The target is a DUF4919 domain-containing protein from Actinomycetes, and the sequence used here may be just one domain of it. The site is mostly helical, formed by a stretch near the N-terminus, its adjoining loop and a later helix that mixes charged and hydrophobic side chains.

Target sequence: MSFDQSMETYALDPTPEHLEVLQRDIMALPDYDPLVQIAAVTTPLQQAGDHQGIVDALTSRMPGLFLAPGAHARLFRAYTELGDQAAADRERKFALLSMDAIRSSGTGEEEHPFRVLRVEDQYEVLAALGQHPSSQRTLSDERGDFDVHTVGEDREVWFELLWRERDRED

The binder is a 117-residue nanobody, starting from this sequence: QVQLVESGGGLVQAGDSLRLSCAASGRTFDTLRMGWFRQAPGKERERVASINLVLDLTDYADSVKGRFTISRDNAKRTLYLQMNTLKPEDTAVYYCAAGRGARWAYWGQGTQVTVSS

In silico complex, binder last:
Amino acid sequence: MSFDQSMETYALDPTPEHLEVLQRDIMALPDYDPLVQIAAVTTPLQQAGDHQGIVDALTSRMPGLFLAPGAHARLFRAYTELGDQAAADRERKFALLSMDAIRSSGTGEEEHPFRVLRVEDQYEVLAALGQHPSSQRTLSDERGDFDVHTVGEDREVWFELLWRERDRED
Amino acid sequence: QVQLVESGGGLVQAGDSLRLSCAASGRTFDTLRMGWFRQAPGKERERVASINLVLDLTDYADSVKGRFTISRDNAKRTLYLQMNTLKPEDTAVYYCAAGRGARWAYWGQGTQVTVSS
């Protein structure tokens, strides 16, 4: 209920304030997992051409995967292969919404990191930005918890790990 | 890189209906929101109706609820505004708009709707 309400509110009016509420509601879902490995779960199924298996694996983890751009993109491709145009269209739009949510949350600079719900989402954002990380480090301080990726020449991309702050406040 | 072209405006009498159309072209595949706005002379532009394309959720200004209906045809890439029971206060230039996030990034040129008493 709370999640359904915040999802609809954000979809109708995608402000930073509405996004923050939706992200908190997602992190409160029992099936939310910030360390989910969507690629590891789906790659063997993709290699086998098992598109229904991809749909089953990802939908069984919903709504906890909501706003995971990699999950929605894989569902889009799997539904496309299955010929379910309506579901494919919906997941494509969720993938766009999911990517926009992260990319609007910051600039990737230390002062304005991107804010993410999952470790794996970082790599979807880096790919969308055309960035090829060569190394990364984890940093925790009074500002919060971050992953910092070295990309290209001497540039960094900063991600704030939203679940880490919530976990500490327990 | 989205072009929006409105049509269907005109002069009508109070109580009449009009249907506005907005043809969208360009990179419309990535649009997540569309809406209708209006601007009467001397007034600020106001939202009339909007649709979220992810969940097909619609929203309306209080002044038009029950009289206006927003809808779309994805195959034709067209947004519609059905305006029933028109009133003189509905007189305005009506604009189609589109975007992905909080900002309405793309706007049409507008179509005039004039409702005489």

Numbering runs sequentially along each chain, without an antibody scheme. Nothing here is measured: every structure and every effect on binding is computed.

At the outset, the binder's CDR1 lies against target Arg92, Lys93, Leu96 and Leu97 and also reaches Pro14. CDR2 spans target Glu8, Ala11, Leu12, Lys93 and Phe94, while CDR3 meets Pro14 and Asp100. Each round mutates the incumbent, the best binder so far, and is judged against it.

## Round 1: Leu55Ala

Should Leu55Ala be adopted, the target is predicted to be held far more weakly. Leu55, in CDR2, rests against target Glu8 and Phe94, whereas the alanine variant cannot be placed reliably. A methyl group is probably too short to bridge these two parts of the site. Leucine stays.

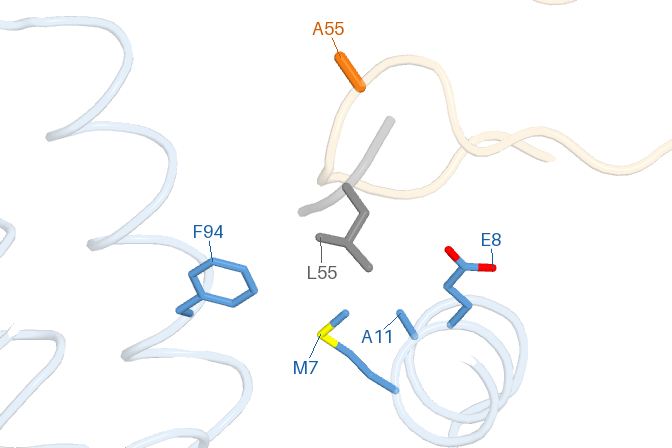
Leu55Ala laid onto the earlier pose near target Glu8 and Phe94, with the old side chain gray, the new one orange and target residues blue. Here and below, any dashes link polar atoms that lie close in one sampled model; the text counts only contacts that most of the models share.

## Round 2: Leu53Ile

With Leu53Ile in place, predicted binding is weaker than for the incumbent. Leu53, in CDR2, hydrogen-bonds to target Lys93 through its backbone, and the variant's pose is uncertain. Isoleucine branches next to the main chain and may disturb the loop, though the contacts cannot show this. The mutation is dropped.

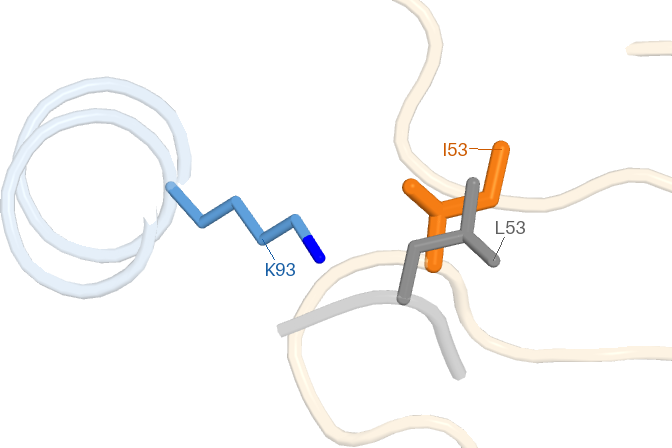
Leu53Ile beside target Lys93.

## Round 3: Leu55Ile/Ala102Gly

As a variant of the incumbent, Leu55Ile/Ala102Gly is expected to be a far weaker binder. It reshapes the side chain lying on target Glu8 and Phe94 and removes the CDR3 methyl that touches target Pro14. No dependable pose emerges, and the two effects cannot be separated. Neither mutation is kept.

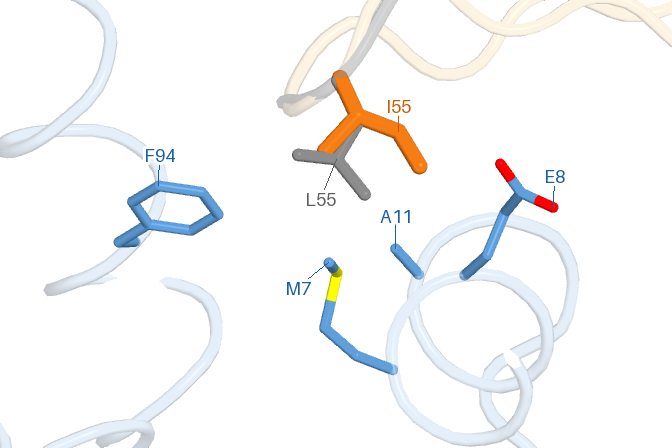
Leu55Ile with target Met7, Glu8, Ala11 and Phe94.

## Round 4: Phe29Glu

Phe29Glu should, by prediction, hold the target more tightly. In CDR1, glutamate keeps both the backbone hydrogen bond and the packing that phenylalanine has with target Arg92. The neighbouring binder residue Asp30 gains a salt bridge to that arginine, while binder Arg100 loses its bridge to target Asp100. A more acidic loop plausibly suits this basic patch. The variant becomes the incumbent.

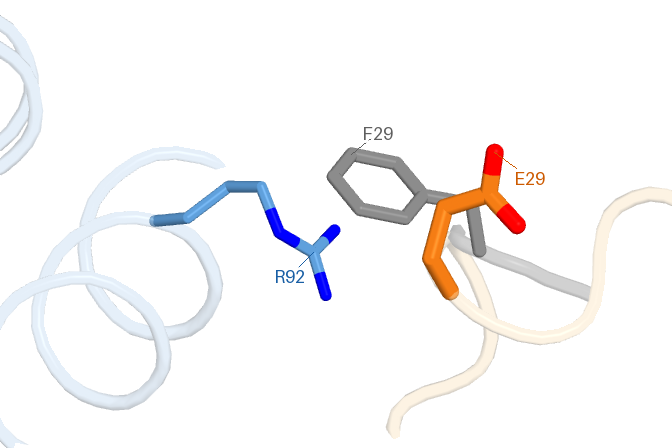
Phe29Glu beside target Arg92.

## Round 5: Glu29Thr/Leu55Pro

With Glu29Thr/Leu55Pro, modelled binding is far weaker, and the binder has no well-defined placement. Threonine removes the acid near target Arg92. Proline constrains the CDR2 backbone and replaces a leucine that now touches target Ala11 as well as Glu8 and Phe94. Either could be responsible, and both are discarded.

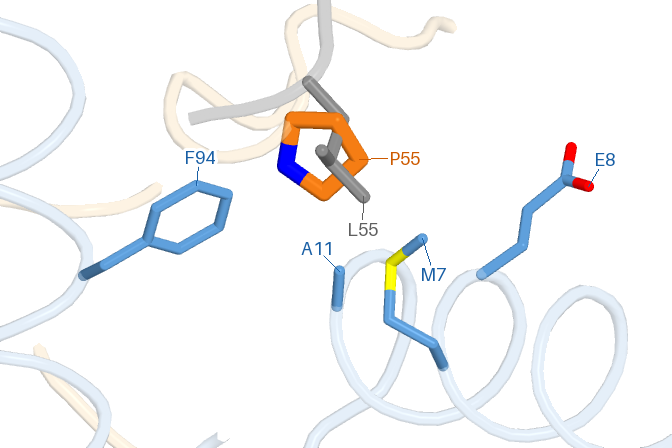
Leu55Pro with target Met7, Glu8, Ala11 and Phe94.

## Round 6: Leu32Phe

Leu32Phe is predicted to be a weaker binder than the incumbent. The new CDR1 ring meets the same target residues as leucine: Lys93, Leu96 and Leu97. Binder Arg100 recovers its salt bridge, but Leu53 loses its hydrogen bond to target Lys93, and Leu55 leaves target Glu8. The extra bulk may nudge CDR2 out of position, so leucine is retained.

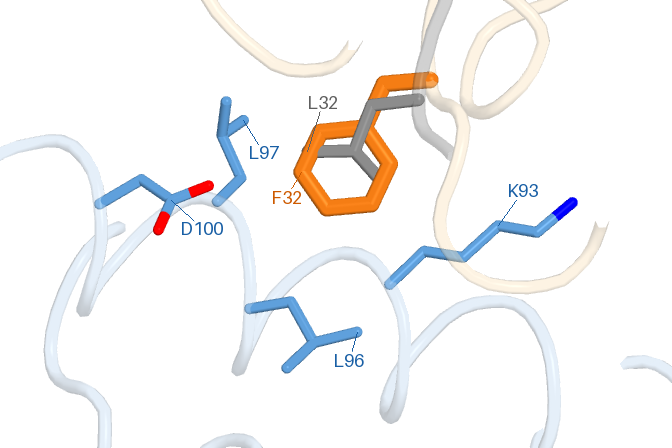
Leu32Phe among target Lys93, Leu96, Leu97 and Asp100.

## Round 7: Asp59Tyr

Should Asp59Tyr be adopted, the target is expected to be held about equally tightly. Aspartate and tyrosine alike only graze target Leu12. This CDR2 position seems too peripheral for charge or size to matter much, and the incumbent stands.

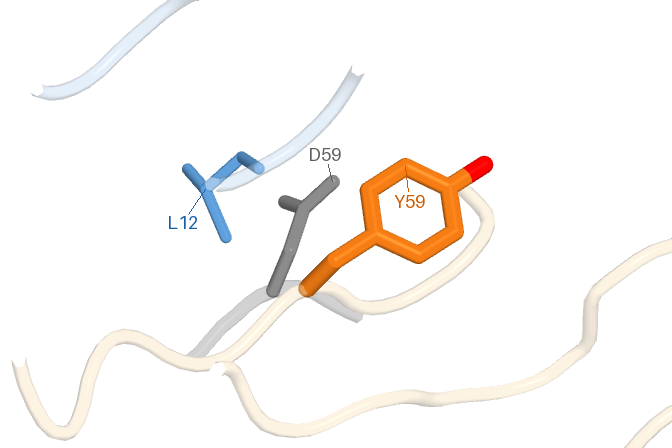
Asp59Tyr near target Leu12.

## Round 8: Arg33Pro

With Arg33Pro in place, computed binding is far weaker. Arg33, in CDR1, lies against target Pro14, and the proline variant has no trustworthy pose. Proline gives up the long, charged side chain and also restricts the backbone, either of which could matter. Arginine stays.

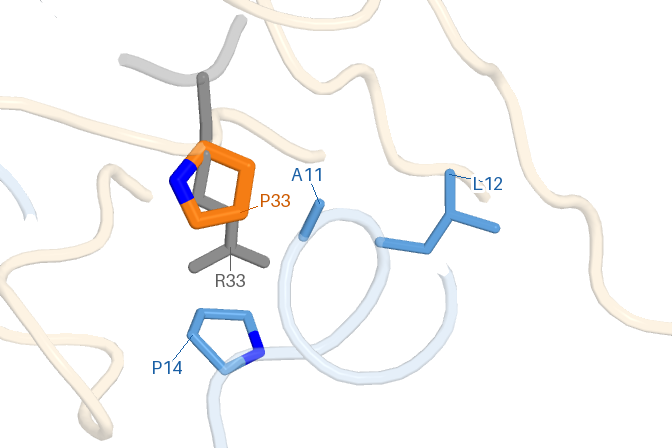
Arg33Pro by target Ala11, Leu12 and Pro14.

## Round 9: Arg33Ser

Arg33Ser is modelled as a far weaker binder, again without a reliable placement. Serine imposes none of proline's backbone constraints, so the likelier common cause is the loss of arginine itself, with its charge and its reach toward target Pro14. The mutation is set aside.

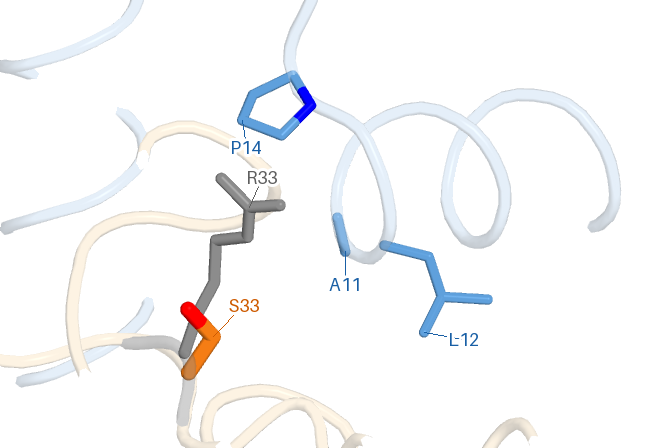
Arg33Ser by target Ala11, Leu12 and Pro14.

## Round 10: Arg100Lys

Arg100Lys leaves the predicted hold on the target about the same. In CDR3, arginine lies against target Asp100, which lysine merely brushes. Binder Ala102 gains a backbone hydrogen bond to that aspartate, while Leu53 loses its own to target Lys93. These changes may offset each other, and the incumbent is unchanged.

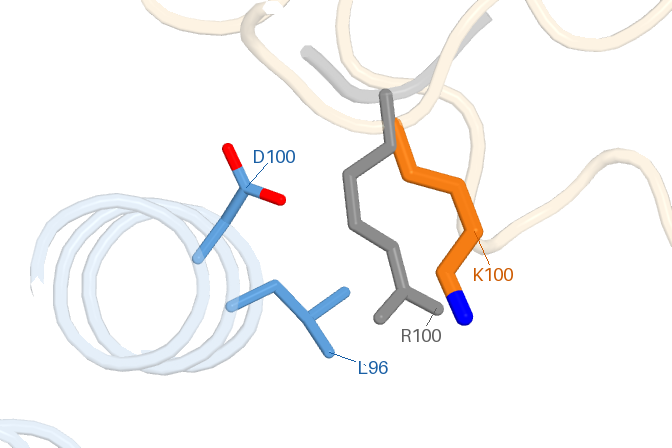
Arg100Lys near target Leu96 and Asp100.

## Round 11: Leu55Val

With Leu55Val, binding is expected to be far weaker, and the pose becomes uncertain. Valine is hydrophobic but shorter than the leucine spanning target Glu8, Ala11 and Phe94. Together with the other replacements here, this suggests that leucine's length and shape both count. Leucine remains.

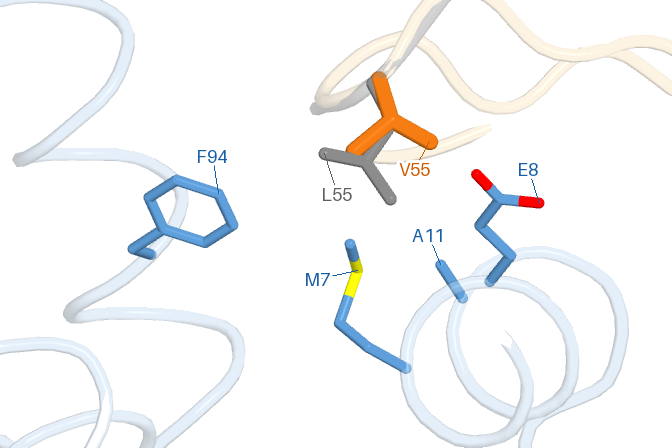
Leu55Val with target Met7, Glu8, Ala11 and Phe94.

## Round 12: Leu53Tyr

As a variant of the incumbent, Leu53Tyr is a weaker binder in the prediction. The backbone hydrogen bond to target Lys93 dwindles to a glancing contact, and binder Val54 also leaves that lysine. New contacts, from binder Asn52 to target Leu12 and from binder Ala102 to target Asp100, apparently do not compensate. As with isoleucine, a different shape may unsettle CDR2, and the mutation is dropped.

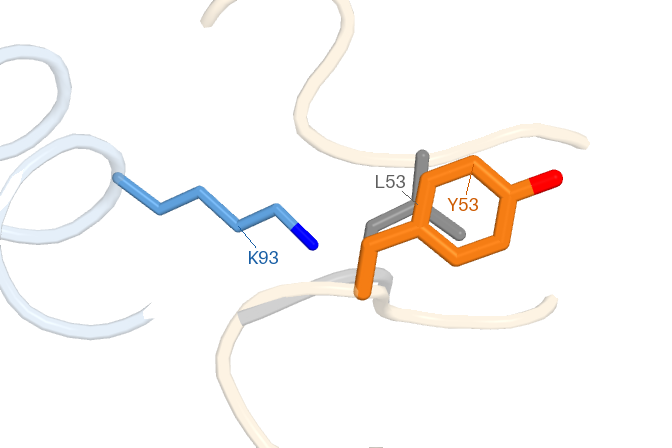
Leu53Tyr beside target Lys93.

## Round 13: Asn52Trp/Val54Tyr

Should Asn52Trp/Val54Tyr be adopted, the modelled hold on the target is far weaker. In the incumbent's CDR2, Asn52 touches target Ala11 and hydrogen-bonds to its backbone, while Val54 sits against target Lys93 and Phe94. The variant cannot be positioned with confidence. The large rings may crowd the interface, but neither can be blamed individually, and neither is kept.

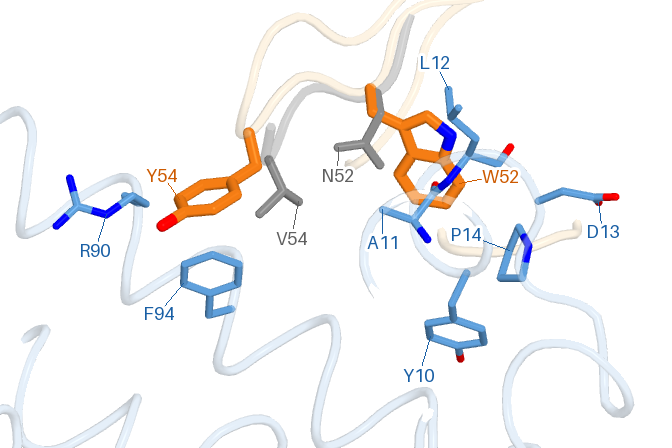
Asn52Trp/Val54Tyr laid onto the earlier pose, near target Ala11, Leu12, Arg90 and Phe94.

## Round 14: Leu32Asn

With Leu32Asn in place, predicted binding is far weaker, and no clear pose is found. Asparagine is close to leucine in size, but its polar amide is a poor partner for target Leu96, Leu97 and the aliphatic stem of Lys93. Given the phenylalanine result, this spot appears to prefer a hydrophobe of moderate size. Leucine stays.

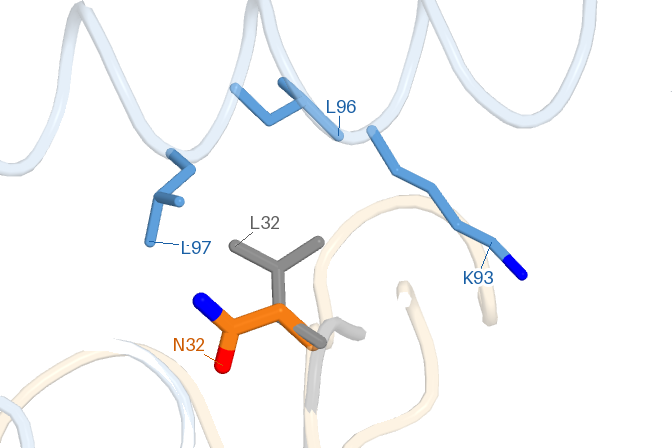
Leu32Asn laid onto the earlier pose, among target Lys93, Leu96 and Leu97.

## Round 15: Asp30Pro

Asp30Pro is expected to be a weaker binder, and its placement is in doubt. Asp30 forms a salt bridge with target Arg92 and leans on target Leu96. Proline cannot make that bridge and may also bend CDR1 unfavorably. Aspartate is retained.

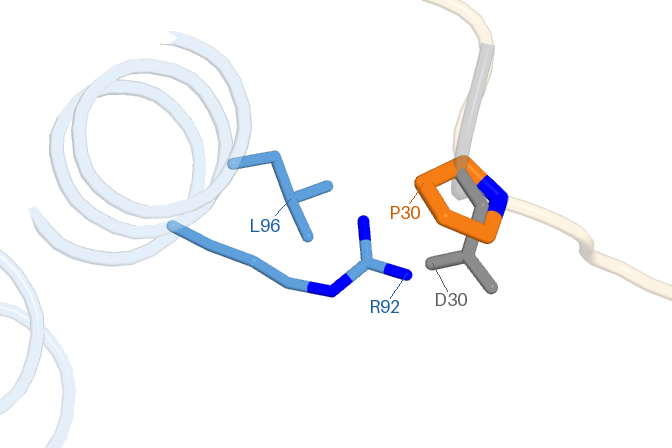
Asp30Pro near target Arg92 and Leu96.

## Round 16: Thr31Ile/Val54Ile

With Thr31Ile/Val54Ile adopted, the target is predicted to be held more tightly. In CDR1, Thr31 has no steady target contact, and isoleucine just reaches target Lys93. Ile54 keeps valine's contacts with target Lys93 and Phe94 and extends to Leu97. Binder Arg33 gains a hydrogen bond to the backbone of target Leu12 and a salt bridge with target Asp13, while binder Leu55 trades target Glu8 for Met7.

Fuller hydrophobic packing is a reasonable explanation, though the credit belongs to the pair. Both mutations enter the new incumbent.

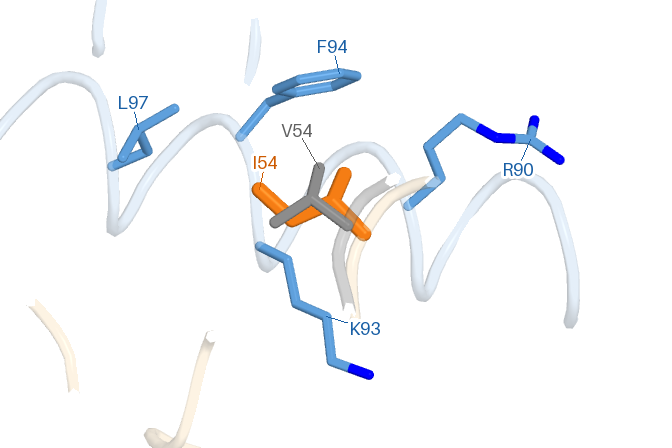
Val54Ile among target Arg90, Lys93, Phe94 and Leu97.

## Round 17: Asn52Leu

With Asn52Leu, computed binding is stronger than for the incumbent. Leucine gives up asparagine's hydrogen bond to the backbone of target Ala11, but nestles against both Ala11 and Leu12, and the pose shifts. Binder Arg33 now bonds to the Ala11 backbone and lies along Leu12, relinquishing its hydrogen bond to Leu12 and its bridge to Asp13. Binder Ile31 gains a backbone hydrogen bond to target Lys93, while Leu32 loses contact with target Leu96.

The gain probably comes from covering a nonpolar patch while arginine takes over the polar role. The mutation is kept.

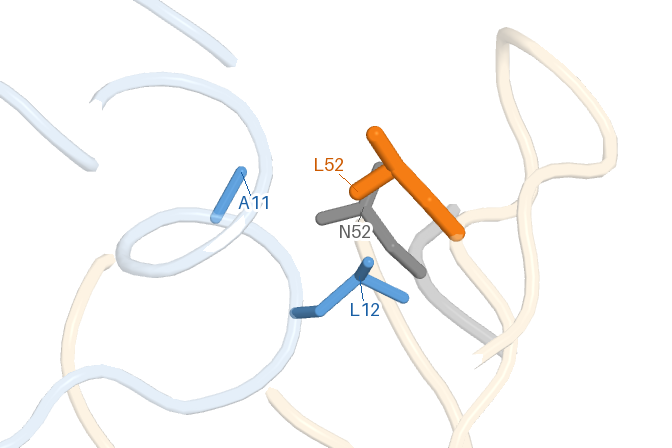
Asn52Leu beside target Ala11 and Leu12.

## What the predictions favor

The best design overall carries Phe29Glu/Thr31Ile/Asn52Leu/Val54Ile. It is predicted to bind far better than the starting nanobody, and its interface is modelled with confidence.

Final sequence: QVQLVESGGGLVQAGDSLRLSCAASGRTEDILRMGWFRQAPGKERERVASILLILDLTDYADSVKGRFTISRDNAKRTLYLQMNTLKPEDTAVYYCAAGRGARWAYWGQGTQVTVSS

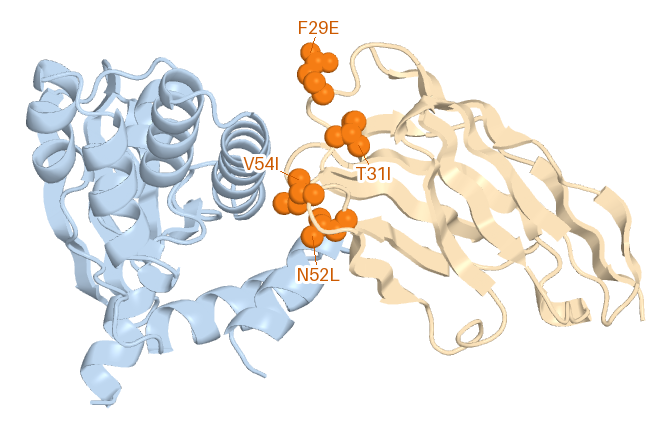
The final complex, with the target pale blue, the binder pale orange and side chains that differ from the start as orange spheres.

The predictions favor an aliphatic centre on the binder: Leu32 against target Lys93 and Leu97, Leu52 over target Ala11 and Leu12, and Ile54 against target Arg90 and Phe94. Ile54 is supported only in combination with Ile31, whose backbone bonds to target Lys93. Leucine is also preferred at binder positions 53 and 55, although neither is a clear contact in the final pose, so their role there is unexplained.

Around that centre, the models favor complementary charge. Acidic binder residues 29 and 30 face target Arg92, and the long Arg33 reaches target Ala11, Leu12 and Pro14. In the final pose, framework Arg47 pairs with target Asp13 and CDR3 Arg103 with target Asp100, though neither arginine is tested by mutation. Binder positions 59 and 100 each tolerate the replacement tried.

The changes to avoid, on these predictions, are shortening binder residue 33 or 55, putting a polar or aromatic side chain at 32, reshaping 53, introducing proline at 30, and installing large aromatics at 52 and 54 together.